# Designing a minibinder against an Anabaena ADP-ribosyltransferase

The chemical problem at this site was its mixed character. On the target, an NAD(+)--protein-arginine ADP-ribosyltransferase from Anabaena, aliphatic and aromatic side chains lay among acidic and basic ones. Covering greasy surface generally favors association, while burying a charge without a partner is costly, so a binder had to accommodate both.

Target sequence: MTDQEYLGMIEKLEYILDRKFHGTTAEEKAIYYYFYDYLWLNEDLRLGRYNFHADFISKFLKSLKPYQGKLYRGGYFLLEDLEDNYKIGSEVIWHGFTSASLSEDVAKSFANKADKAGNNFVKTLFLFDSKNAKPVFNLHPLIIGDAKECIFDRDSKFLISDRTSENGLLEIYMKEV

Starting binder, 78 residues: MLPYEGKISFDDFVKALRVAVLYAEVDGGTPESRDEFQTSFSLFAARFGLEITPETAERFFDNADDEDVVRALFEAVQ

Modelled complex:
Amino acid sequence: MTDQEYLGMIEKLEYILDRKFHGTTAEEKAIYYYFYDYLWLNEDLRLGRYNFHADFISKFLKSLKPYQGKLYRGGYFLLEDLEDNYKIGSEVIWHGFTSASLSEDVAKSFANKADKAGNNFVKTLFLFDSKNAKPVFNLHPLIIGDAKECIFDRDSKFLISDRTSENGLLEIYMKEV
Amino acid sequence: MLPYEGKISFDDFVKALRVAVLYAEVDGGTPESRDEFQTSFSLFAARFGLEITPETAERFFDNADDEDVVRALFEAVQ
């Protein structure tokens, strides 16, 4: 898809969503769309499907300086999936773009939403050693809580280096490889 | 963005539906792209406790621009 074709699709999305995304270039529109995403993008990538935003988002991220250090991601996950796929010493590939925070407290706040997810979900905190995640927190057009967001590009690979449980929170240590 | 789970408003549901239809149409509206829509939209809806059959998903697809039809379908799957 050309830049002009992509910008035409963004205009259609802006109409549907009743919202104008920041930026002028295809890559800029793509990252600002990602910040607002109604979640088809990462679902498509997890299902092994083509999504026309993905190449433009990756191209934008490639232009940014990588962050090396600790990042945190909170959530709630099916216990069975975590037991089957996140054993110490295994590698996992996260096919979607992965948002993570410089702030452990921000990430824990997302994990606390597990109370809405049902009894078979576990409050989980992923603790990353990042090599290539890209800081994007200065790009948010509105400061909707300071998430201190960094983004791992699609198809990032992680080694599960440790796994602990503390106060009802499952902690999974993830080293980018 | 982390996924937000819970109750979805009709307005947010309609926006998500129309985006999903746009994605299927960009891929040329083939039988394969419609099958992908049915799978993706059903998974999306399941995050909000909505069970959508393939037949109902096709009705959402075909009527995405008719708010009255979409509202009736949305209410029926609550």

All structures here were computed, and every verdict on binding came from a prediction of interface quality rather than a measurement. Each step was made on the best design so far, called the baseline. The starting design had no reliably predicted position on the target.

## 1. Positions 4, 12 and 15

With Y to F at position 4, D to G at position 12 and K to R at position 15, predicted recognition of the target was poorer than in the baseline. Binder position 4 lay in a loop and the others in helix 1. Neither design docked convincingly, so contacts could not explain the decline or assign it to one substitution. All three were discarded.

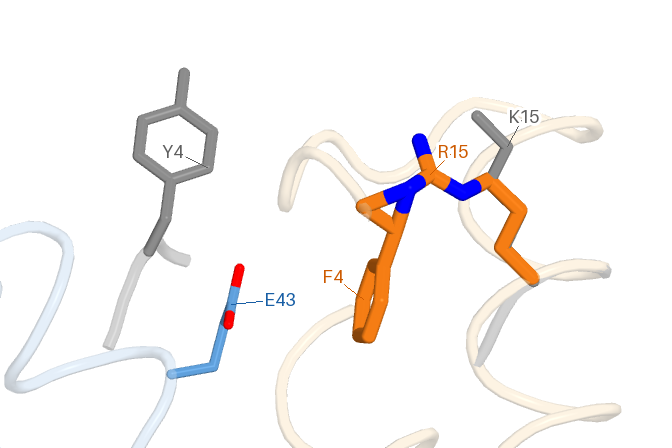
Y to F at position 4 and K to R at position 15 with target E43, the old binder laid onto the new pose; old side chains are gray, new ones orange and target residues blue. The close-ups each come from a single predicted structure, whose polar contacts are dashed; some don't hold up in repeat predictions, and the text doesn't count them.

## 2. Position 48

The model estimated that F to Y at position 48 diminished binding. This added a hydroxyl to a ring in binder helix 2, but with placement still uncertain, no contact accounted for the loss. F48 stayed.

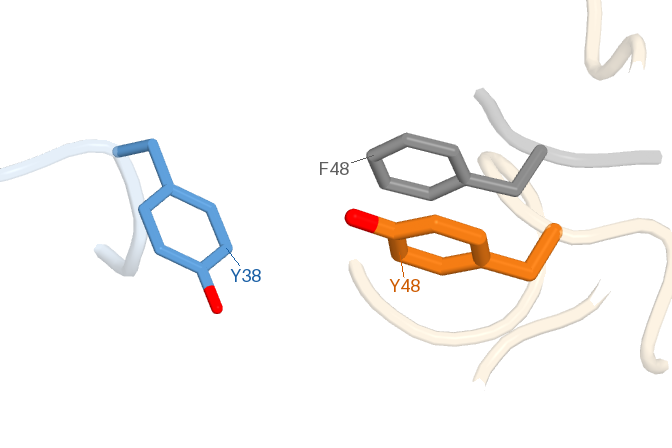
F to Y at position 48, with target Y38.

## 3. Position 43

Prediction placed L to D at position 43 about level with the baseline. Trading a hydrophobic side chain for an acid in helix 2 left the binder without a dependable pose, and the substitution was not kept.

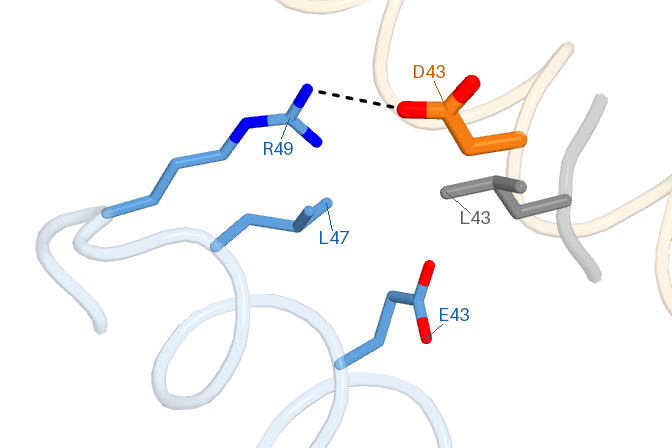
L to D at position 43, with target E43, L47 and R49.

## 4. Position 39

After T to L at position 39, the binder was expected to hold on about as tightly as the baseline. The new leucine in helix 2 only grazed target R49, apparently too little to matter. The binder retained T39.

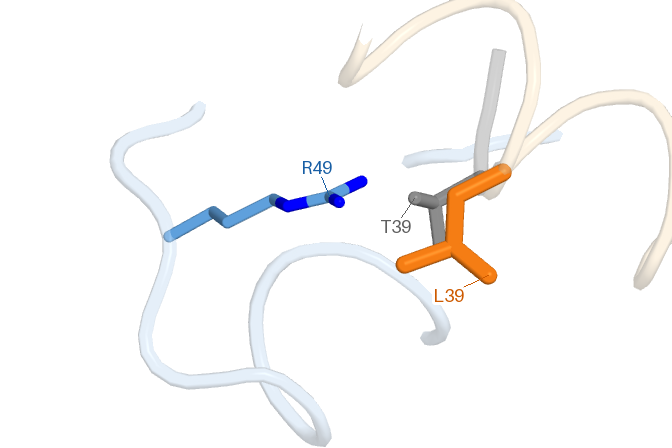
T to L at position 39, with target R49.

## 5. Position 44

F to Y at position 44 seemed neutral for predicted binding. The extra hydroxyl in helix 2 did not settle the binder onto the target, and the starting design remained the baseline.

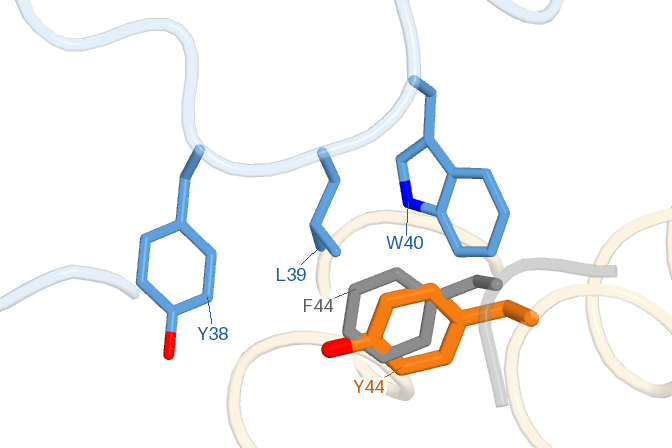
F to Y at position 44, with target Y38, L39 and W40.

## 6. Position 27

With D to V at position 27, computed recognition roughly equaled that of the baseline. Helix 1 lost a charge and gained a small hydrophobic group, yet no trustworthy interface emerged. The substitution was set aside.

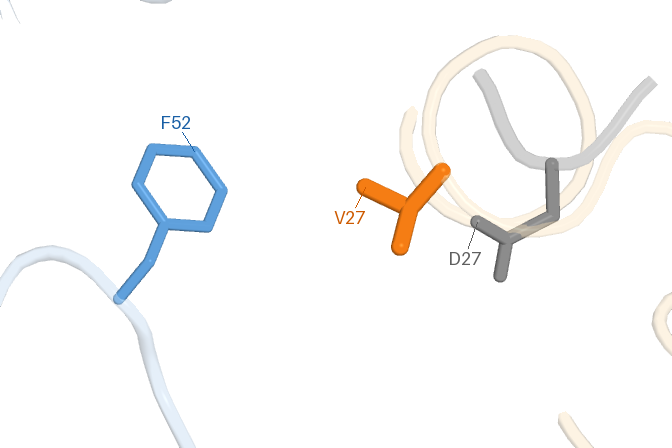
D to V at position 27 with target F52, the old binder laid onto the new pose.

## 7. Position 37

The model estimated that F to Y at position 37 greatly boosted binding. The binder now had a defined pose, in which Y37 of helix 2 hydrogen-bonded to target D44 and packed against target D44 and R49. Tyrosine keeps the ring of phenylalanine but can also donate a hydrogen bond to a carboxylate, which probably helped fix this arrangement. The variant became the baseline.

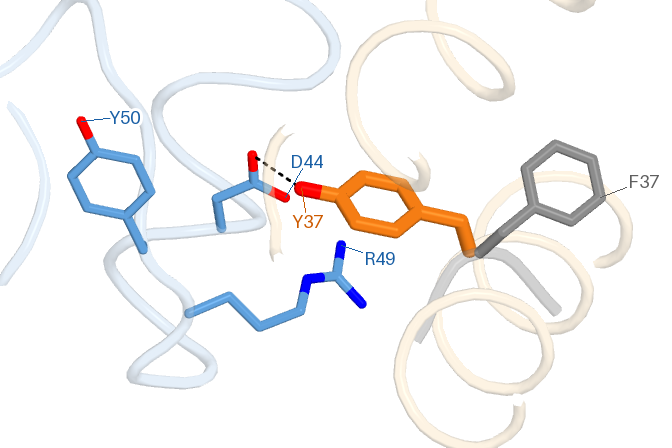
F to Y at position 37, with target D44, R49 and Y50.

## 8. Position 19

Prediction placed V to W at position 19 far below the baseline. From helix 1, binder V19 had nestled against target L13, L17 and W40, whereas the tryptophan variant had no reliable pose. An indole was probably too bulky for a hydrophobic space that suited valine, so V19 stayed.

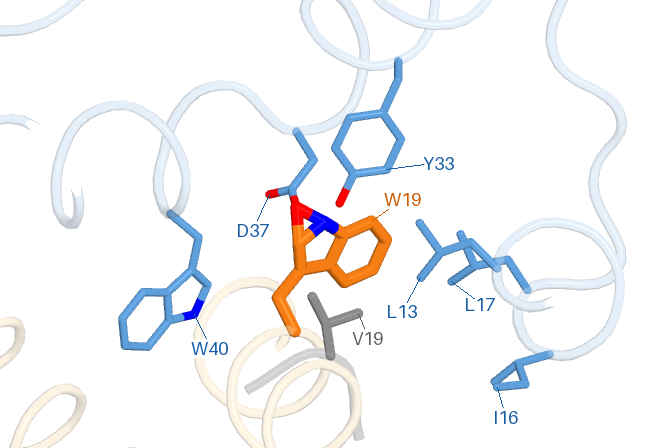
V to W at position 19, with target L13, I16, L17, Y33, D37 and W40.

## 9. Position 18

After R to E at position 18, the binder was expected to grip far more loosely than the baseline. Binder R18, in helix 1, had lain against target I16, and with glutamate the docking became uncertain. Arginine's long chain can cover hydrophobic surface while leaving its charge in water. The shorter reach or reversed charge may have been responsible, and the substitution was dropped.

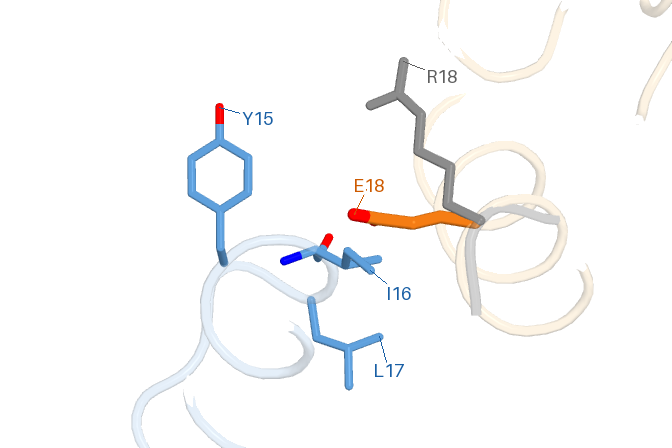
R to E at position 18 with target Y15, I16 and L17, the variant laid onto the earlier design's pose.

## 10. Position 41

F to D at position 41 seemed to hurt predicted binding badly. Binder F41 in helix 2 had packed against target W40, and the variant lost its defined placement. A small carboxylate was presumably a poor replacement for a ring beside that indole. The baseline was unchanged.

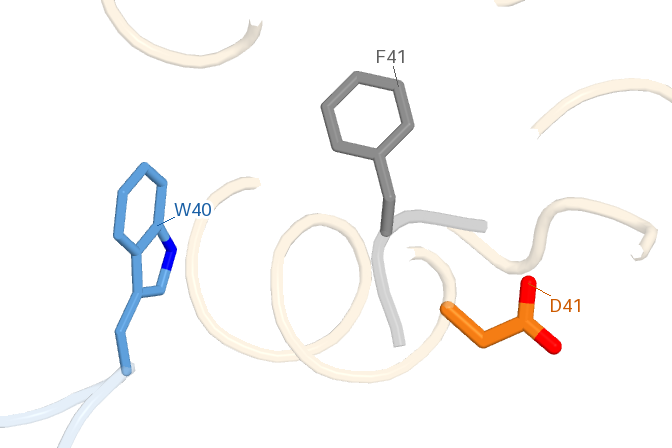
F to D at position 41, with target W40.

## 11. Positions 5, 16 and 23

With E to L at position 5, A to I at position 16 and Y to D at position 23, predicted recognition was far poorer than in the baseline. The binder also adopted a different pose. Its loop residue E5 had packed against and formed a salt bridge with target K116, while L5 merely brushed target D44 and R49. In helix 1, a backbone hydrogen bond from binder A16 to target W40 gave way to packing by I16.

Binder Y23, also in helix 1, had packed against target L13, W40 and F52 and hydrogen-bonded to target Y33 and H53. Aspartate there made no lasting contact. Losing this combination of ring and hydroxyl was a plausible cause, but no substitution was tested alone, and none was kept.

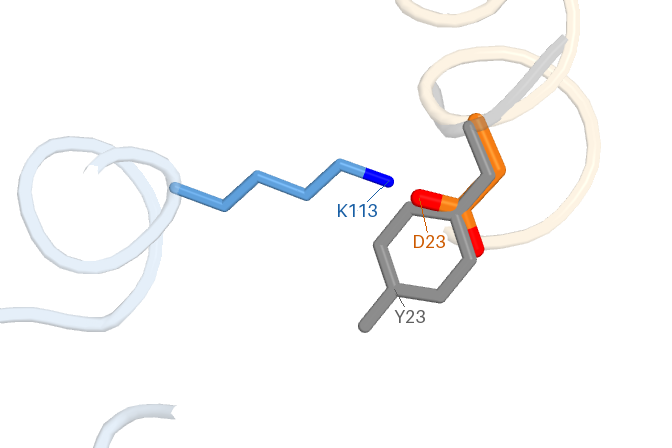
Y to D at position 23 with target K113, the old binder laid onto the new pose.

## 12. Position 15

The model estimated that K to E at position 15 sharply diminished binding. Binder K15 had rested against target L17, and the variant could not be placed with confidence. As at position 18, a long basic side chain in helix 1 had become a shorter acid, perhaps costing packing or bringing repulsion from target acids such as D18 and D37. K15 was retained.

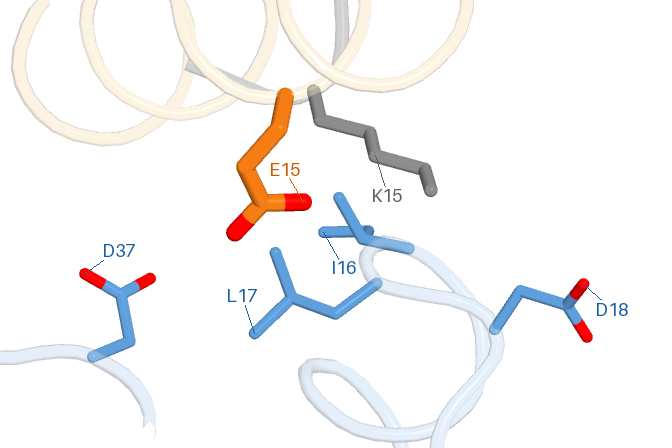
K to E at position 15 with target I16, L17, D18 and D37, the variant laid onto the earlier design's pose.

## 13. Position 74

Prediction placed F to Y at position 74 above the baseline. Neither residue, in binder helix 4, made steady contact with the target, and elsewhere a backbone hydrogen bond between binder E36 and target R49 disappeared. The contacts did not explain the gain, but Y74 joined the baseline.

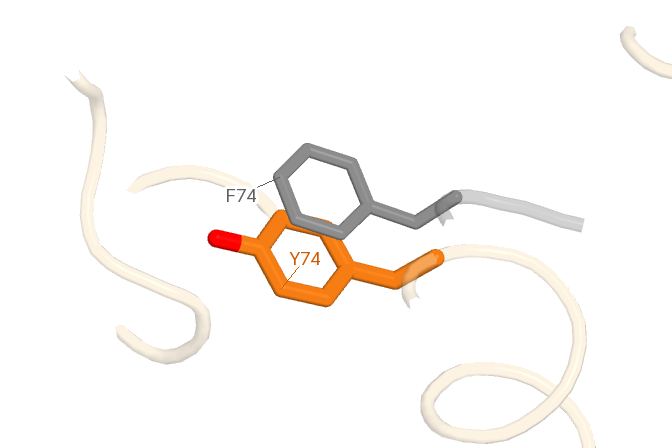
F to Y at position 74, with no target residue close enough to be drawn.

## 14. Positions 37, 41 and 44

After Y to W at position 37, F to W at position 41 and F to I at position 44, the binder was expected to hold on more tightly than the baseline. All three lay in helix 2. Binder W37 packed against target F52, giving up the tyrosine's contacts with target D44 and R49. Binder W41 still met target W40, while I44 touched target W40 and E43 where F44 had touched target L39 and W40.

Elsewhere, binder Y23 gained packing against target M9 and L13, and binder D27 against target F52. Binder S40 lost its packing against target W40 and its hydrogen bonds to target E43 and R49. A better hydrophobic fit may have outweighed the lost hydrogen bonds, so the tyrosine's bond to target D44 was apparently dispensable in this setting. The three substitutions were carried forward together, with their individual contributions unknown.

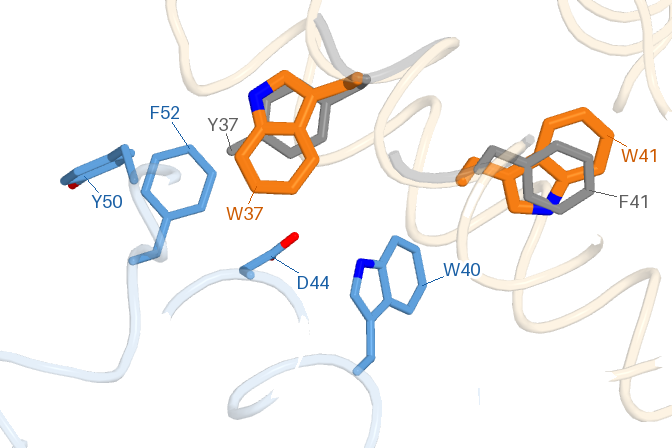
Y to W at position 37 and F to W at position 41 with target W40, D44, Y50 and F52, the old binder laid onto the new pose.

## 15. Position 27

D to K at position 27 seemed very harmful to predicted binding. Binder D27 had packed against target F52, whereas lysine lay against target Y50 and hydrogen-bonded to its backbone. The binder meanwhile lost the packing of Y23 on target M9 and of W37 on target F52, along with the hydrogen bond from S40 to target W40. The longer, positive side chain apparently gained its contacts at its neighbors' expense, and it was rejected.

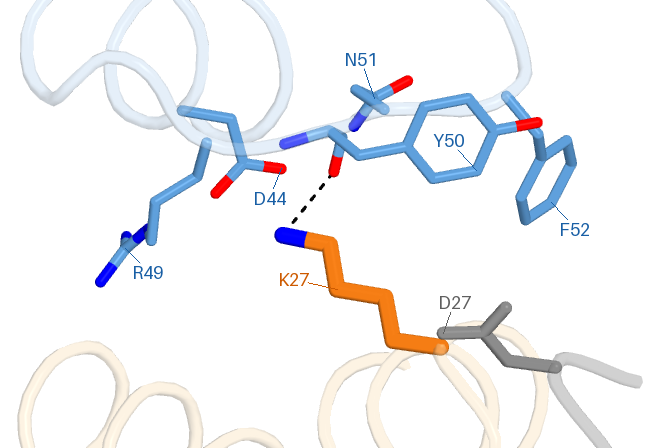
D to K at position 27, with target D44, R49, Y50, N51 and F52.

## 16. Position 2

With L to E at position 2, computed recognition was far poorer than in the baseline. This binder loop position had made no steady target contact, and glutamate formed a salt bridge with target R73. However, binder S40 lost its hydrogen bonds to target W40 and D44. A peripheral charge pair may have been poor compensation for disturbing the main interface. L2 stayed.

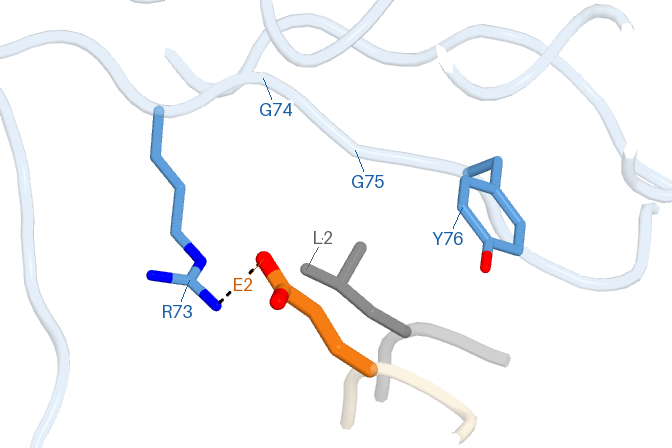
L to E at position 2, with target R73, G74, G75 and Y76.

## 17. Position 41

The model estimated that W to F at position 41 greatly diminished binding. Binder W41 had packed against target W40, and restoring phenylalanine left no reliable pose. Phenylalanine had served here before step 14, so the larger ring probably mattered in combination with binder W37 and I44. W41 was kept.

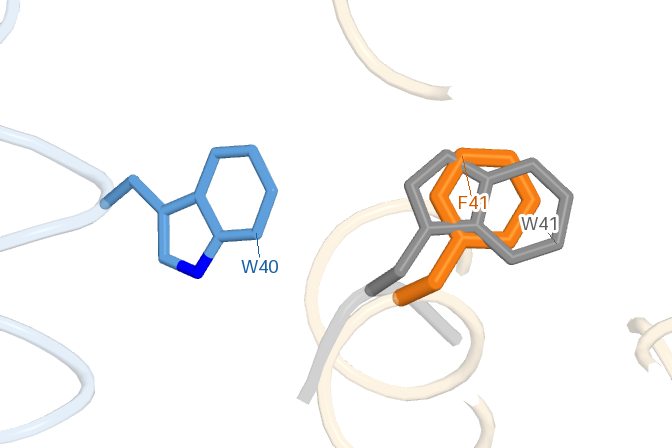
W to F at position 41 with target W40, the variant laid onto the earlier design's pose.

## What the predictions favored

The best design came from step 14. It had a confidently modelled interface and far better predicted binding than the start, from which it differed by F to W at positions 37 and 41, F to I at position 44 and F to Y at position 74.

Final binder: MLPYEGKISFDDFVKALRVAVLYAEVDGGTPESRDEWQTSWSLIAARFGLEITPETAERFFDNADDEDVVRALYEAVQ

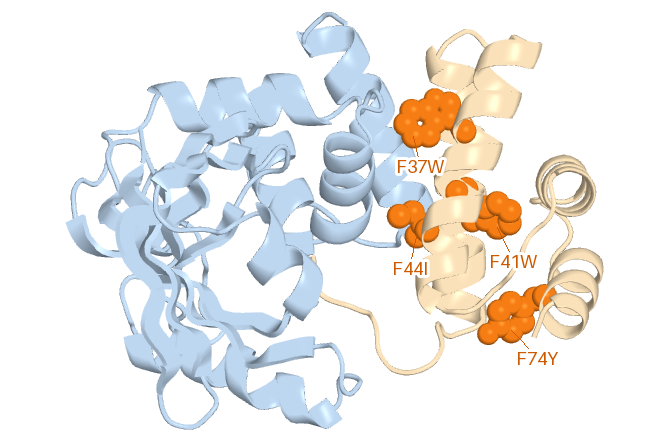
The whole final complex, with the target pale blue, the binder pale orange and side chains that differ from the start as orange spheres.

The predictions favored a hydrophobic face built around target W40, L13 and F52. On binder helix 1, this meant a compact V19, the long basic K15 and R18 over target L17 and I16, and Y23, whose ring packed into the site while it hydrogen-bonded to target Y33 and H53. Binder A20, L22, V26 and D27 extended the packing, though the first three were never varied.

On binder helix 2, the favored combination was W37 against target F52, with W41 and I44 against target W40. Polar contacts accompanied these, with binder S40 hydrogen-bonding to target W40 and D44, the backbone hydrogen bond between binder E36 and target R49 present again, and binder R47 pairing with target E43 despite the nearby like charge of target R46. Binder Y74 was preferred for reasons the contacts did not reveal.

The predictions argued against great bulk at binder position 19, acids at positions 15, 18 and 41, lysine at position 27, and a smaller ring at position 41 once W37 and I44 were present. They also disfavored new polar contacts, as at positions 2 and 27, that came at the cost of established ones around target W40 and F52.